Engineer: The target is the bacterial flagellar protein FliJ: MAYHFKLDTVLMLRRNLEEVAQQKLAKELLVLDAHSRRLAEVKKAREDLIAEFEQKKKAPMNPAFFSFYMNSISRREQEIEGVLQLIANQQKAVAKARHELAERVKGKKVMEKAKERDYQKYQHEELRKEQNEADEQMVLRFGRQDNG

The starting design is a 73-residue minibinder: SKEREERARRVLERHEKAAEELAKSPDKEEAEKALKAMIKEGMRIIRFIEDEELREKYYALFEPMDALLIKMN

Computed backbone of the complex, before any changes:
């Protein structure tokens, strides 16, 4: 291998940290989506209970059935509140993961640019060495021809 | 899983102490080689940790190792 970047291990580490941060963000987004779907389910269940209750109210209703519907709707409202809190908490987790990913991308890019600059220095030095070798060959040929 | 996480905790503790020792090492070439080996092991382990707190501790460990490698080079 002609070219060796002295900080290749640092670059490898930063690339892997970016990958882990990306996987964490993807996981947090999946959890957020699951909470959002749960919210829609509970809201639908509450709406269905309200519609059923409104239909049954059109006729005289046993007080026990009235209490059943009121308690069931209240329970769904409590579930909605709970899921909204889960969503709010998860949005914070997503924001933290997104920030961490952004930081890891920046750190990786800094090292990628450092490697590119180092590689350009290496290429420039290789061209200089080739010119010096060509010059030395010309001196050797000139001296050899003088003897001949 | 609990055994794998306990092993990861022991490796983390070892690597934390070793990083402090390697920062003080007079043999920079051997210290760098050991540090690179520890980083590769840690990156392998972090992929299998399910405990978020333990995973974040591994993340935190890599930052001073990154800085130390840069200082050595």
């Amino acid at each position: 291998m002609a070219y060796h970047f002295k900080l290749d291990t640092v670059l490898m580490l930063r690339r892997n940290l970016e990958e882990v941060a990306q996987q964490k963000l993807a996981k947090e987004l999946l959890v957020l989506d699951a909470h959002s779907r749960r919210l829609a389910e509970v809201k639908k269940a509450r709406e269905d209970l309200i519609a059923e209750f409104e239909q049954k109210k059109k006729a005289p209703m046993n007080p026990a059935f009235f209490s059943f519907y009121m308690n069931s709707i209240s329970r769904r409202e409590q579930e909605i509140e709970g899921v909204l809190q889960l969503i709010a908490n998860q949005q914070k987790a997503v924001a933290k993961a997104r920030h961490e990913l952004a930081e890891r991308v920046k750190g990786k890019k800094v090292m990628e640019k450092a490697k590119e600059r180092d590689y350009q220095k290496y290429q420039h030095e290789e061209l200089r060495k080739e010119q010096n070798e060509a010059d030395e060959q010309m001196v050797l040929r000139f001296g050899r021809q003088d003897n001949g | 899983s609990k055994e794998r996480e306990e092993r990861a905790r022991r490796v983390l503790e070892r690597h934390e102490k070793a990083a402090e020792e390697l920062a003080k090492s007079p043999d920079k070439e051997e210290a760098e080689k050991a540090l690179k080996a520890m980083i590769k092991e840690g990156m392998r382990i972090i992929r299998f940790i399910e405990d978020e707190e333990l995973r974040e501790k591994y993340y935190a460990l890599f930052e001073p190792m990154d800085a130390l490698l840069i200082k050595m080079n």

How does it sit?

Analyst: All structures and binding effects here are computed predictions, not measurements. The binder's second and third helices lie against a helical stretch of FliJ. Binder Ile39, Met43, Tyr59, Phe62 and Leu69 cover a largely nonpolar strip that includes target Val10, Met12, Leu13 and Leu17. Binder Glu52, Glu56 and Asp66 form salt bridges with target Lys24, Lys96 and Arg14, respectively. Each trial is compared with the parent, the best design so far.

Engineer: What does L69Q do?

Analyst: Binder Leu69, in helix 3, rests against target Thr9 and Val10. The edit brings a large predicted loss, and the parent stays. No reliable bound arrangement emerges, probably because a polar amide is a poor partner for valine's methyl groups.

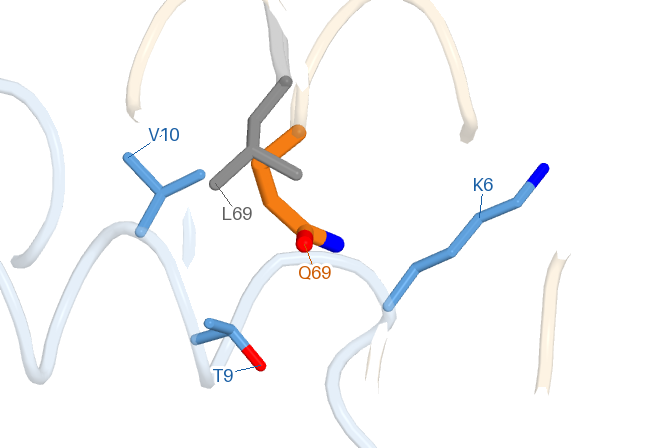
L69Q beside target Lys6, Thr9 and Val10, with the old side chain gray, the new one orange and target residues blue. These views use one predicted model apiece and draw its polar contacts as dashes; only those that persist from model to model count as bonds in the text.

Engineer: And M43I/L69N?

Analyst: Besides Leu69, this replaces Met43 in binder helix 2, which lies across target Met12, Leu13 and Asn16. The pair is expected to hurt greatly, leaving the binder's placement uncertain. Asparagine may repeat glutamine's polarity problem, but the effect of the branched isoleucine cannot be separated out.

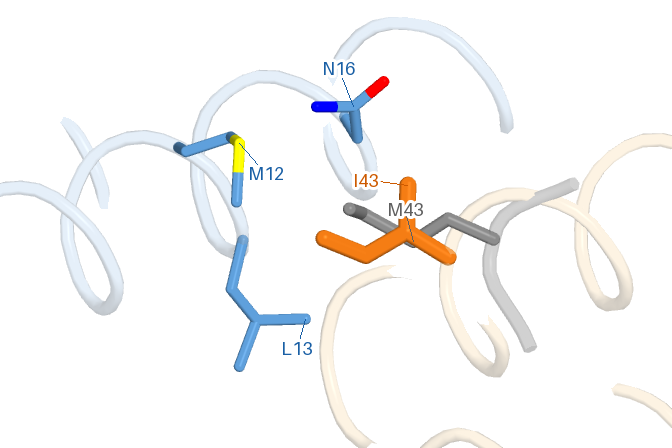
M43I with target Met12, Leu13 and Asn16.

Engineer: What about Y59Q/D66A?

Analyst: In binder helix 3, Tyr59 contacts target Leu17, and Asp66 pairs with target Arg14. This is a predicted gain and becomes the parent. Gln59 only grazes target Leu17, Val20, Glu100 and Arg104, while Ala66 settles against target Val10. Binder Lys40 loses its contact with target Met12. Alanine's nonpolar contact and preference for helices may outweigh the lost salt bridge, though neither edit can be credited alone.

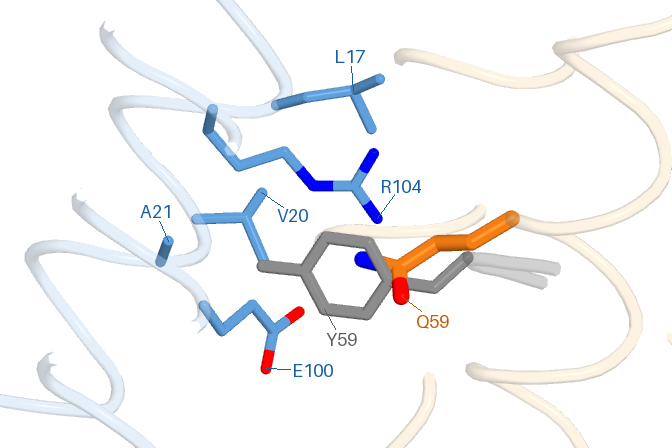
Y59Q among target Leu17, Val20, Glu100 and Arg104.

Engineer: How does K2L/E63D/P64Y fare?

Analyst: Binder Glu63 forms a salt bridge with target Arg104. Lys2 in helix 1 and Pro64 in helix 3 have no lasting contact with FliJ. The combination is predicted to stabilize the complex and is carried forward. Asp63 keeps the bridge, Leu2 and Tyr64 find no regular partner, and binder Leu69 loses touch with target Thr9. The contacts don't explain the gain; removing a proline may steady the helix.

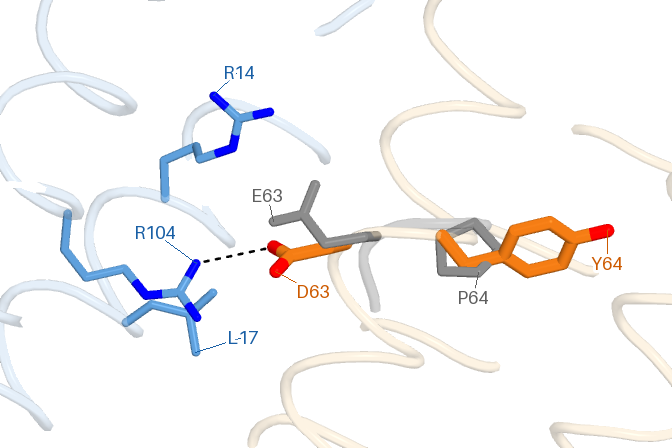
E63D/P64Y with target Arg14, Leu17 and Arg104.

Engineer: What happens with E53D/Q59E?

Analyst: Binder Glu53, in helix 3, has no consistent target partner, and Gln59 brushes target Leu17, Val20 and Arg104. Predicted binding is about the same, so the parent stands. Glu59 does form a salt bridge with Arg104, but the cost of drawing charges out of water may cancel the attraction.

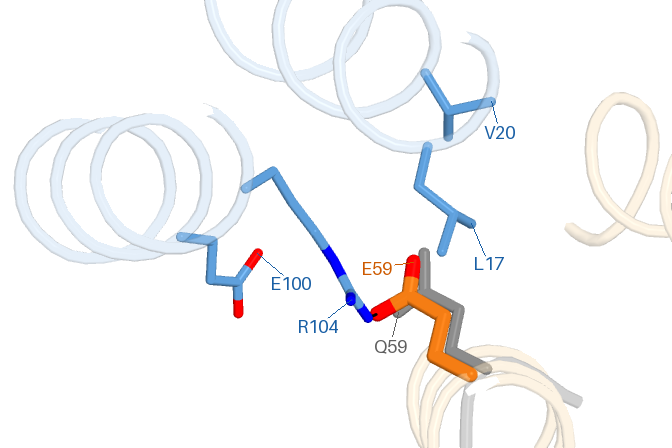
Q59E near target Leu17, Val20, Glu100 and Arg104.

Engineer: And I39V/F62T/L69G?

Analyst: Binder Ile39 touches target Thr9 and Leu13, Phe62 covers target Leu13 and Leu17, and Leu69 meets target Val10. These edits are predicted to destabilize the complex severely, with no dependable docking. Each shrinks a nonpolar side chain, so together they probably strip away too much packing surface.

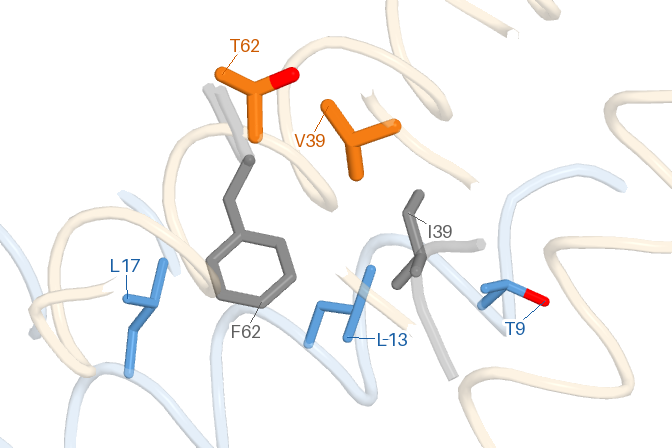
I39V/F62T with target Thr9, Leu13 and Leu17.

Engineer: What does M43F/F62Y give?

Analyst: Binder Met43 and Phe62 both meet target Leu13, from helices 2 and 3. The predicted loss is large. Phe43 retains only target Asn16, Tyr62 retains only Leu13, and the bridge from binder Glu56 to target Lys96 disappears. A rigid ring and an added hydroxyl may fit this nonpolar patch poorly, though either could dominate.

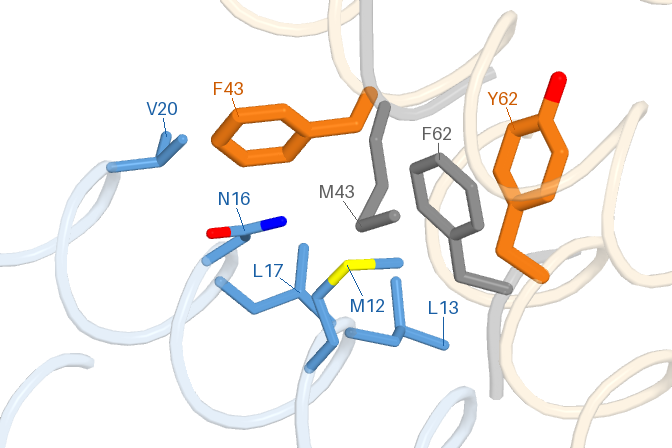
M43F/F62Y with target Met12, Leu13, Asn16 and Leu17.

Engineer: How about P26G?

Analyst: Pro26 sits in a binder loop, away from FliJ. The edit is predicted to be neutral and is not kept. Glycine doesn't engage the target either, so any added flexibility seems to matter little.

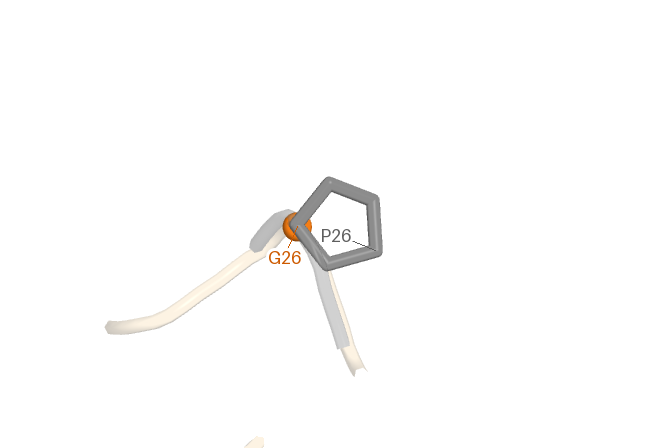
P26G, with no target residue close enough to draw.

Engineer: And M43Q/R55Q/F62Y?

Analyst: Binder Met43 and Phe62 cover the patch around target Leu13, while Arg55 in binder helix 3 sits near target Lys24, another positive charge. The set is expected to hurt badly, and the binder has no trustworthy placement. Any relief from repulsion is probably outweighed by putting polar groups against the target's leucines.

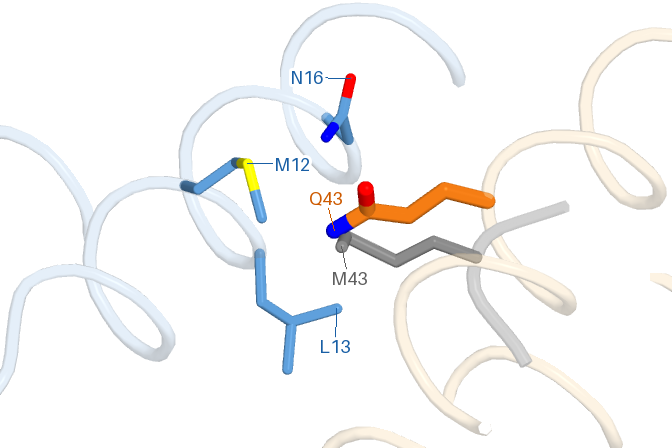
M43Q beside target Met12, Leu13 and Asn16.

Engineer: What comes of K36W/F62R?

Analyst: Binder Lys36, in helix 2, leans on target Thr9, and Phe62 on target Leu13 and Leu17. A large predicted loss follows, with no clear binding mode. Burying arginine's charge against leucines is a plausible cause, although the bulky tryptophan may contribute.

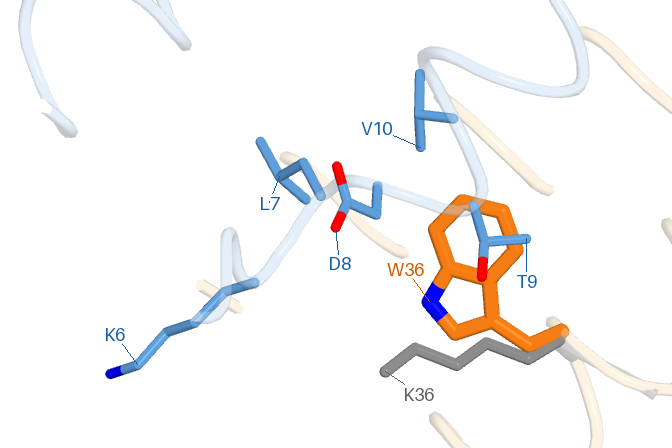
K36W, laid onto the parent's pose, with target Lys6 through Val10.

Engineer: What about F62L alone?

Analyst: This replaces the same ring over target Leu13 and Leu17. It is expected to help, and becomes part of the parent. Binder Leu62 contacts only Leu13, so broader coverage is not the explanation. A smaller side chain that stays nonpolar may simply let the helices fit together more comfortably.

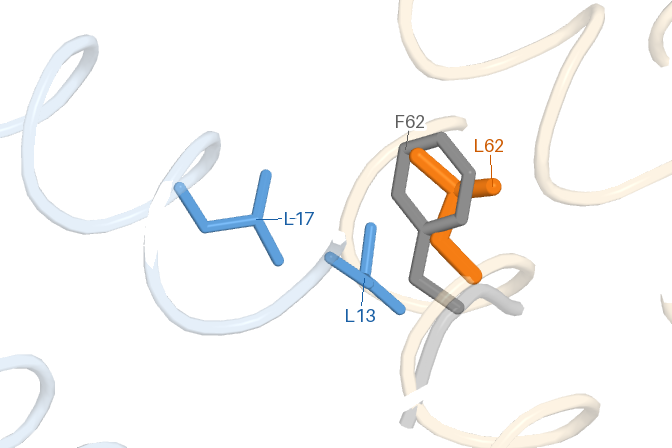
F62L with target Leu13 and Leu17.

Engineer: And R55K?

Analyst: In this parent, binder Arg55 just reaches target Val20. No appreciable change is predicted, and arginine stays. Lysine keeps both the charge and the glancing contact, which probably makes them interchangeable here.

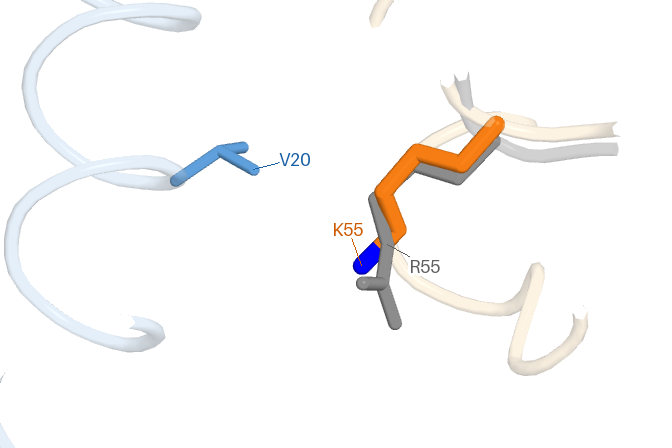
R55K beside target Val20.

Engineer: What does S25A do?

Analyst: Ser25 is a binder loop residue without a regular target partner. Predicted binding holds level, so the edit is left behind. Alanine is also clear of the interface, suggesting the hydroxyl is dispensable.

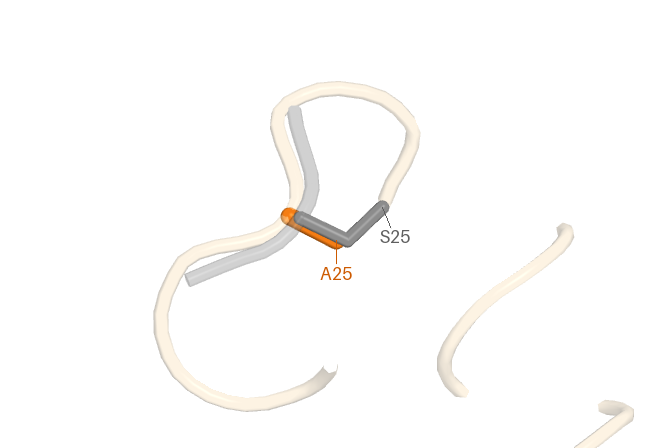
S25A, with no target residue within drawing range.

Engineer: How does E41R fare?

Analyst: Glu41 is on binder helix 2 but doesn't consistently touch FliJ. Reversing its charge is expected to make little difference, and the parent remains. Arg41 finds no partner either, likely leaving the interface undisturbed.

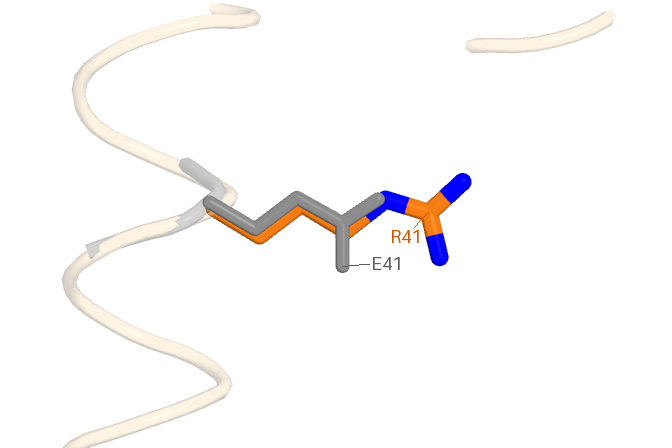
E41R, with no target residue near enough to show.

Engineer: And I46M/R55K?

Analyst: Binder Ile46, in helix 2, skims target Asn16 and Val20, and Arg55 skims that same valine. The pair is predicted to be neutral and is not adopted. Met46 and Lys55 each touch Val20 lightly, perhaps too lightly to matter.

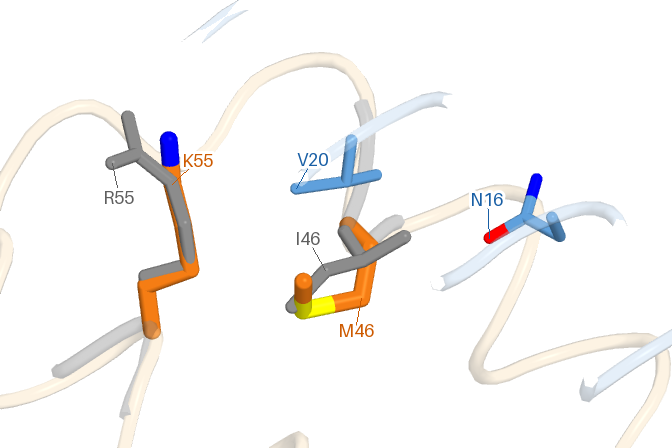
I46M/R55K with target Asn16 and Val20.

Engineer: What about I70G?

Analyst: Binder Ile70, near the end of helix 3, nestles among target Leu7, Val10 and Met111. The edit is predicted to destabilize the complex, so isoleucine stays. Gly70 keeps only a faint contact with Leu7. Removing the side chain probably uncovers this nonpolar cluster, and glycine may also loosen the helix.

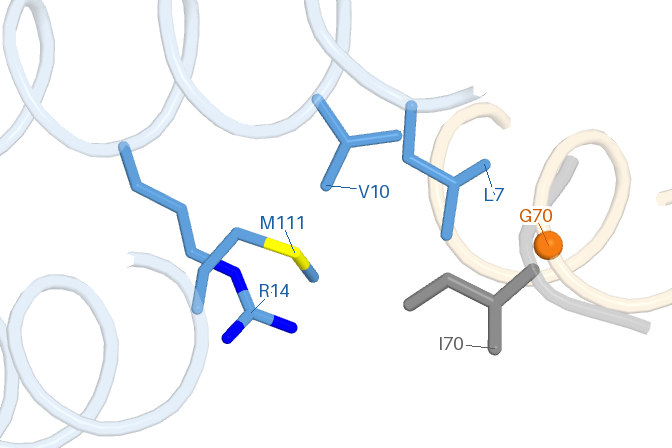
I70G among target Leu7, Val10, Arg14 and Met111.

Engineer: Which design is best overall?

Analyst: The one carrying K2L/Y59Q/F62L/E63D/P64Y/D66A, a large predicted gain over the start: SLEREERARRVLERHEKAAEELAKSPDKEEAEKALKAMIKEGMRIIRFIEDEELREKYQALLDYMAALLIKMN

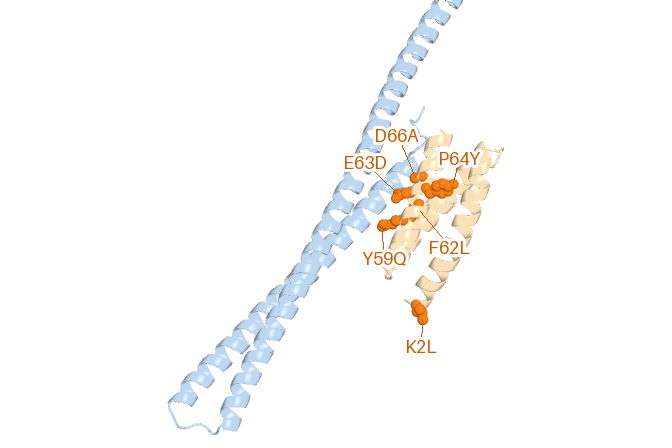
The whole final complex, with the target pale blue, the binder pale orange and side chains that differ from the start as orange spheres.

Engineer: So what does this target want from a binder?

Analyst: The predictions favor nonpolar side chains fitted along FliJ's exposed strip. In the confidently modelled final interface, binder Ile39, Met43 and Leu62 surround target Leu13. Binder Ala66, Leu69 and Ile70 cover target Val10, with Ile70 also reaching target Leu7 and Met111. Single edits support leucine over phenylalanine at 62, leucine over glutamine at 69 and isoleucine over glycine at 70. The case for Ile39, Met43, Ala66 and removing Pro64 rests on combined edits.

Acidic binder residues Glu52 and Asp63 pair with target Lys24 and Arg104, though the trial adding another bridge brings no predicted gain. Binder Glu56 ends up near target Glu100, a like charge. Binder positions 25, 26, 41, 46 and 55 appear tolerant of the edits seen in the neutral trials. Above all, the predictions favor keeping polar or charged groups out of positions 43, 62 and 69, and glycine out of 69 and 70.